A tyrosine on a strand of the target, a DUF5063 domain-containing protein from Massilia, lay against helices 3 and 4 of the starting design, an 82-residue minibinder. All structures and outcomes described here were predicted by computation, and none was measured in an experiment.

Target: MSQDTLDTIAPFVESVRAFCRWAEGDLLPGDAQMTAARRHLARLYAQALDLPQRDCDWGDEARKVSHEAWSAMFKRFGALPVNYYAESANPLDIAGGDTMIGDLADDLADIWRDLKHGLNLLDGGEADAALFHWREHFIIHWGSHAASALNVLQYWEQRQPRTWA

Starting binder: GRYPILPVSDDVTDETVEKVLDLLLAPDVNEESAEEAVSILFKGKDISEEDRRDFVDMLLNAAKNGREQDILGLIELSRKKQ

That tyrosine was target Y84. Nearby, the binder's N-terminal loop ran along the target strand containing T99, M100 and I101. Every change below was made in the binder, on top of the best design so far, and judged against that design.

## Design 1: Y3→L and I5→W

Binder Y3 paired its backbone with target I101 and rested against that residue, while binder I5 touched target T99 and I101. With leucine and tryptophan in their places, the modelled interface deteriorated. No reliable binding arrangement emerged. Tryptophan may have been too bulky beside the strand, though losing the tyrosine could also have mattered.

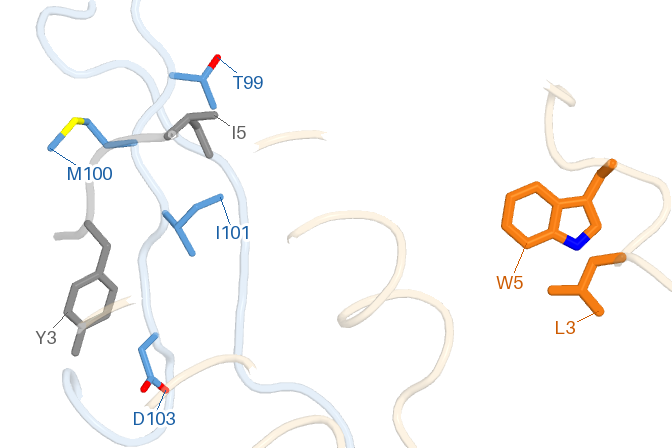
Y3→L and I5→W laid onto the earlier pose near target T99, M100, I101 and D103, with old side chains gray, new ones orange and target residues blue. These views use one predicted model apiece and draw its polar contacts as dashes; the text goes by what most predictions agree on, which may be fewer bonds.

## Design 2: I5→Q and D70→L

Binder I5 lay against target T99 and I101, and D70, in helix 4, against target Y84. The modelled interface deteriorated sharply, and the binder could not be placed with confidence. A polar amide may have suited the hydrophobic strand poorly, or leucine may have been a poor substitute for aspartate; the pair did not separate these effects.

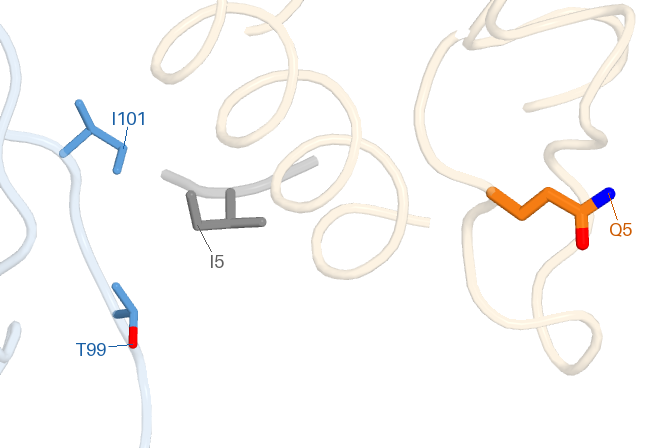
I5→Q laid onto the earlier pose beside target T99 and I101.

## Design 3: T16→D

T16 sat in binder helix 1 and had no consistent contact with the target. Aspartate there made the modelled interface deteriorate and left the docking uncertain. The contacts did not explain this, although aspartate's low helix propensity might have unsettled the fold.

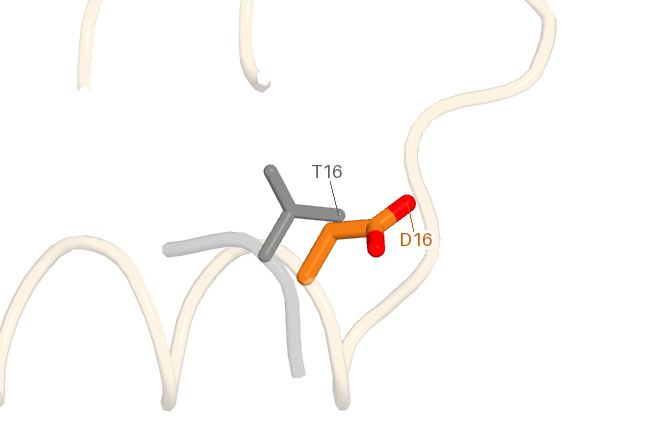
T16→D, with no target residue close enough to draw.

## Design 4: L74→I

From helix 4, binder L74 touched target Y84 and I101. The modelled interface improved with isoleucine, and this became the best design so far. I74 itself made no lasting target contact, but binder A62 now met target Y84. The helices may have settled differently, so the benefit was possibly indirect.

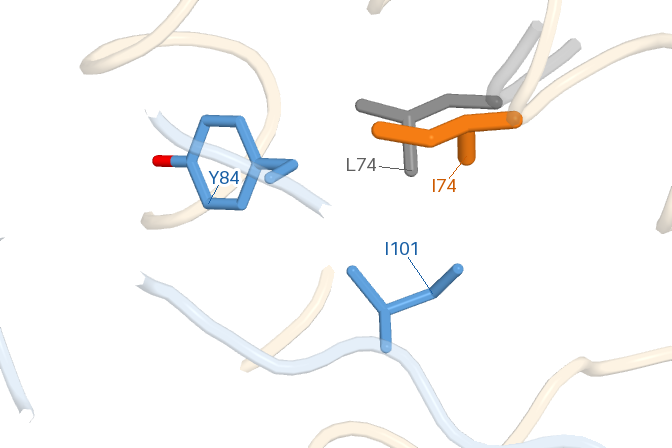
L74→I beside target Y84 and I101.

## Design 5: R2→K and N65→E

Binder R2, in the N-terminal loop, formed salt bridges with target E87 and D107, hydrogen-bonded to Y85 and S148, and lay against E87, M100 and G102. Binder N65, in helix 3, only grazed target G78 and N83. Together the changes caused the modelled interface to deteriorate.

K2 kept the salt bridges and packing but lost the hydrogen bonds, and E65 remained peripheral. Binder N61 also lost its hydrogen bond to target Y84. Lysine probably reproduced arginine's charge without its broad hydrogen-bonding group, though the glutamate may have contributed.

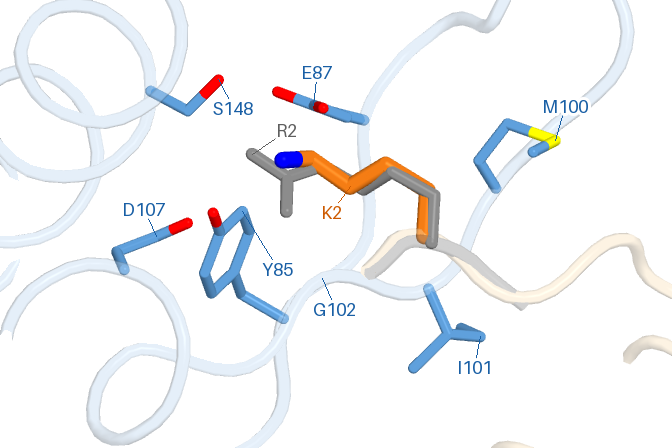
R2→K among target Y85, E87, M100, G102, D107 and S148.

## Design 6: F55→Y and I74→W

Neither binder F55, in helix 3, nor I74 touched the target consistently. The modelled interface improved, and both changes were carried forward.

W74 reached target Y84, while Y55 stayed out of steady contact. Binder G1 gained backbone hydrogen bonds to target D103, D107 and H145. Meanwhile, binder R2 lost its salt bridge to target D107, and binder Y3 and M58 stopped packing against target I101. A broad indole meeting the tyrosine was a plausible source of the gain, but its effect was not isolated.

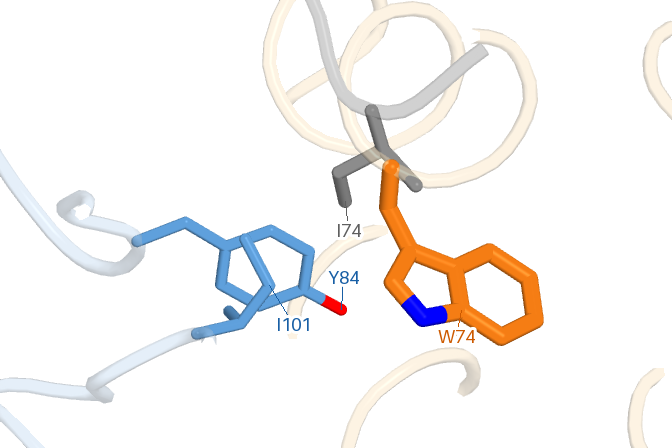
I74→W beside target Y84 and I101.

## Design 7: G1→R and P4→A

The backbone of binder G1 hydrogen-bonded to target D103, D106, D107 and H145, and binder P4 rested on target M100. A large deterioration of the modelled interface followed, with no dependable pose. Glycine permits unusual backbone angles and proline restricts them, so either replacement could have reshaped the loop.

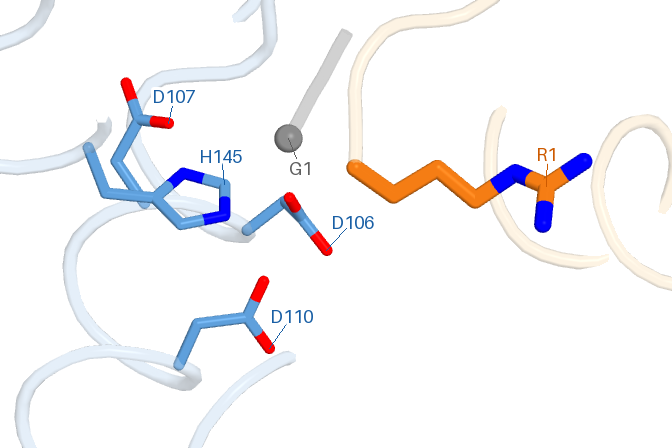
G1→R near target D106, D107, D110 and H145.

## Design 8: R67→V

From a binder loop, R67 hydrogen-bonded to the backbone of target G78 and L80 and leaned on P81. This change alone made the modelled interface deteriorate severely, and no convincing complex was predicted. Valine is short and has no side-chain donors, so it presumably could not replace arginine at these backbone carbonyls near the end of a target helix.

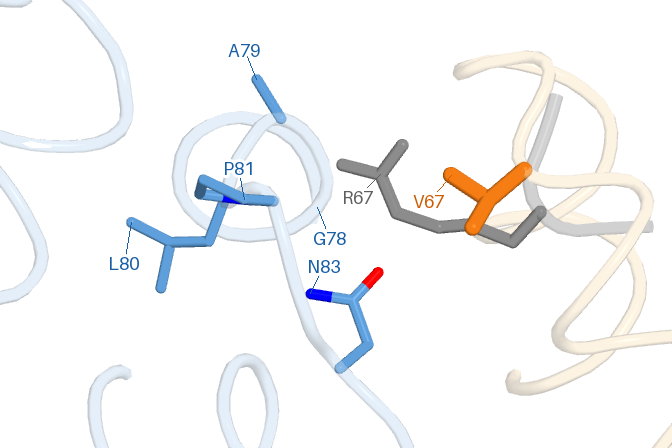
R67→V near target G78, A79, L80, P81 and N83.

## Design 9: G1→R and K81→R

Binder G1 bonded through its backbone to target D103, D106, D107 and H145, while binder K81, near the C-terminus, formed a salt bridge with target D98. With arginine at both positions, the modelled interface deteriorated.

R81 kept the salt bridge. R1 made backbone hydrogen bonds to target D106 and D110 only, and binder R2 lost a hydrogen bond to target S144. Despite the acidic surroundings, a large side chain may have displaced the terminus. The setback was smaller than in design 7, hinting that P4→A had added to that one.

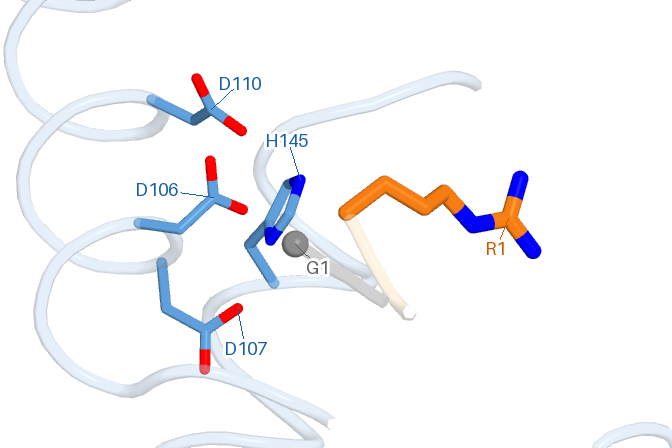
G1→R with target D106, D107, D110 and H145.

## Design 10: Y3→R and A62→L

Binder Y3 paired backbones with target I101, and A62, in helix 3, sat against target Y84. Here the modelled interface deteriorated greatly, leaving the binder's position unresolved. Leucine may have crowded the target tyrosine where alanine had fitted, or arginine may have disturbed the strand pairing.

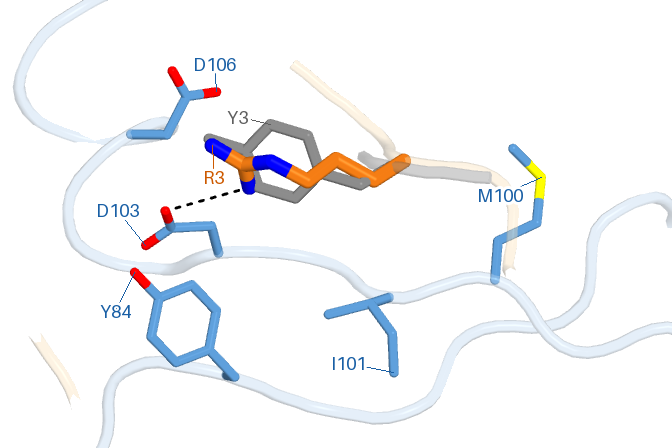
Y3→R near target Y84, M100, I101, D103 and D106.

## Design 11: D70→I and W74→I

Binder D70 and W74 both touched target Y84, and D70 also hydrogen-bonded to its backbone. The two isoleucines brought a steep deterioration of the modelled interface, without a trustworthy pose. Isoleucine at binder position 74 had been tolerated in design 4, which cast suspicion on losing the aspartate's hydrogen bond, though removing the indole probably cost something too.

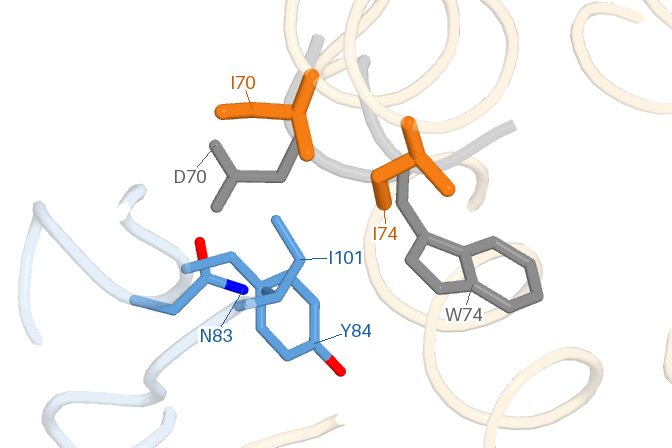
D70→I and W74→I near target N83, Y84 and I101.

## Design 12: M58→F and D70→L

Binder M58, in helix 3, lay against target Y84 and hydrogen-bonded to it through its own backbone, while binder D70 engaged the tyrosine's backbone. The modelled interface deteriorated heavily, and no placement was reliable. Leucine's side chain cannot accept a hydrogen bond, and a rigid phenyl ring may have fitted less well than flexible methionine. Either could have been responsible.

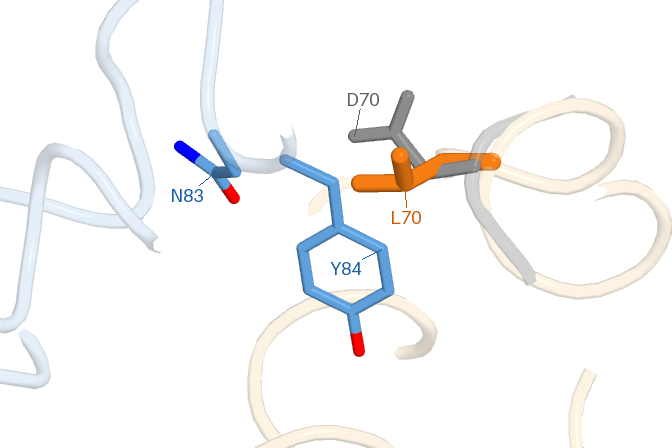
D70→L laid onto the earlier pose beside target N83 and Y84.

## Design 13: N61→W and D70→V

Binder N61, in helix 3, touched target F74 and hydrogen-bonded to its backbone, as binder D70 did with target Y84. Once both were hydrophobic, the modelled interface deteriorated by a wide margin and the pose became uncertain. Small polar groups apparently suited these stretches of target backbone, although tryptophan's bulk was another possible cause.

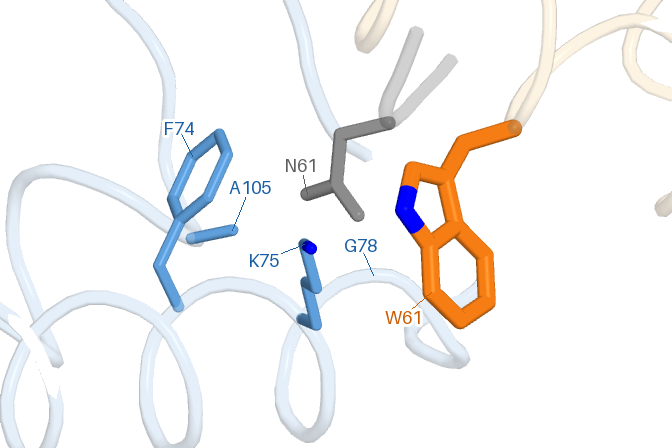
N61→W near target F74, K75, G78 and A105.

## Design 14: I5→V and L59→V

Binder I5 spanned target T99, M100 and I101, whereas L59, in helix 3, only brushed target Y84. With two valines the modelled interface improved, giving a new best design so far.

V5 touched only target I101, and binder Y3, W74 and L77 now closed around that residue too. Binder G1 lost its bonds to target D103 and D107. A smaller side chain may have let the loop and helix 4 gather around the target isoleucine, but neither change could be credited alone.

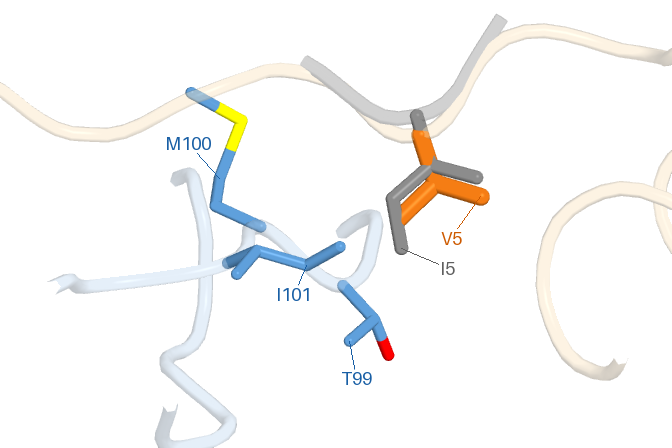
I5→V beside target T99, M100 and I101.

## Design 15: P4→V and N30→D

Binder P4 rested on target M100, and N30, in a binder loop, had no regular target partner. The result was a major deterioration of the modelled interface. V4 scarcely reached target M100, binder R2 lost its contact with that methionine, and D30 remained unengaged. Proline's ring probably shaped the loop against the methionine, consistent with design 7, though an indirect effect of D30 remained possible.

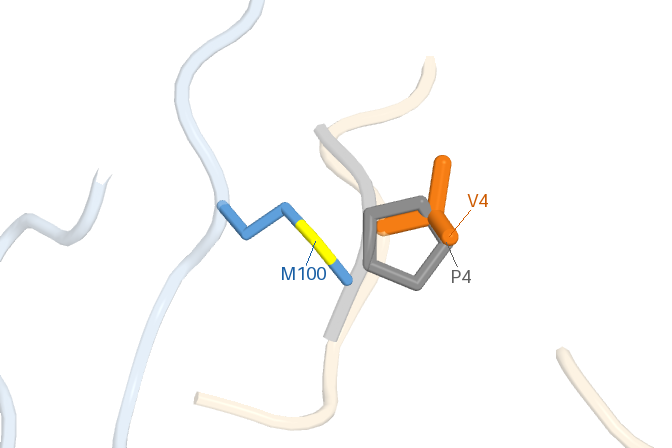
P4→V beside target M100.

## Design 16: K19→E and W74→I

Binder K19, in helix 1, had no stable target contact, while W74 touched target Y84 and I101. The modelled interface deteriorated strongly.

E19 found no partner, and I74 kept only target I101. Binder N61, N65 and R67 lost hydrogen bonds to the backbone of target F74, G78 and A79, respectively. New contacts from binder R2, V5 and M58 to target D107, T99 and I101 did not compensate. Without the indole, the binder may have tilted toward the strand and away from the target helix, although the charge reversal could not be excluded as a cause.

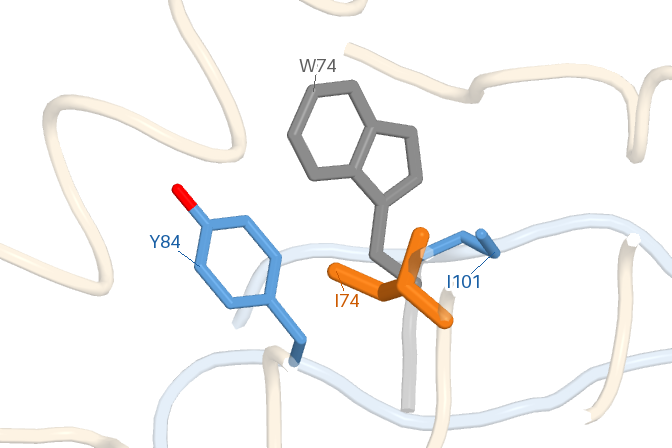
W74→I beside target Y84 and I101.

## The best design overall

Design 14 ranked highest, with a confidently predicted interface that was much improved over the start. It carried I5→V, F55→Y, L59→V and L74→W, the last by way of isoleucine.

Final binder: GRYPVLPVSDDVTDETVEKVLDLLLAPDVNEESAEEAVSILFKGKDISEEDRRDYVDMVLNAAKNGREQDILGWIELSRKKQ

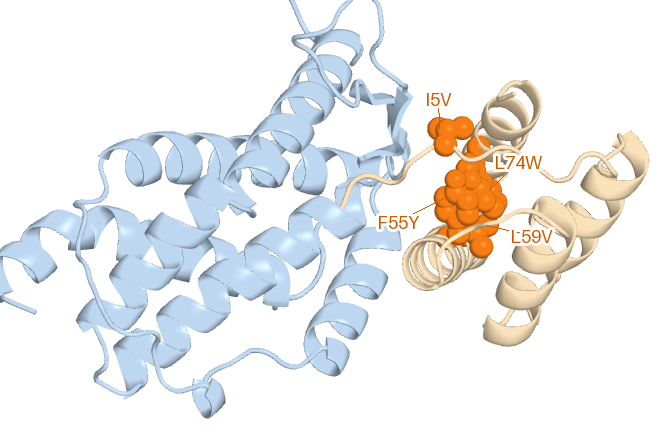
The whole final complex, with the target pale blue, the binder pale orange and side chains that differ from the start as orange spheres.

## What this target wanted

The predictions favored a hydrophobic center around target Y84 and I101. Binder W74 spanned both, with flexible M58 and small A62 against the tyrosine, and Y3, compact V5 and L77 against the isoleucine. In the binder's N-terminal loop, they favored glycine at position 1 by target D106, arginine at 2 by target E87, backbone pairing at 3 and proline at 4 on target M100.

Around that center, the predictions favored polar side chains that could bond to target backbone: binder N61, N65, D70 and above all R67, the only one of these changed alone. Every design with a hydrophobic residue at binder position 70 fared far worse, though always alongside another change. The clearest thing to avoid was a short nonpolar residue at binder position 67. Paired changes also argued against removing the aspartate at 70 or the proline at 4, shrinking W74, and adding bulk at binder positions 1, 5, 58, 61 or 62.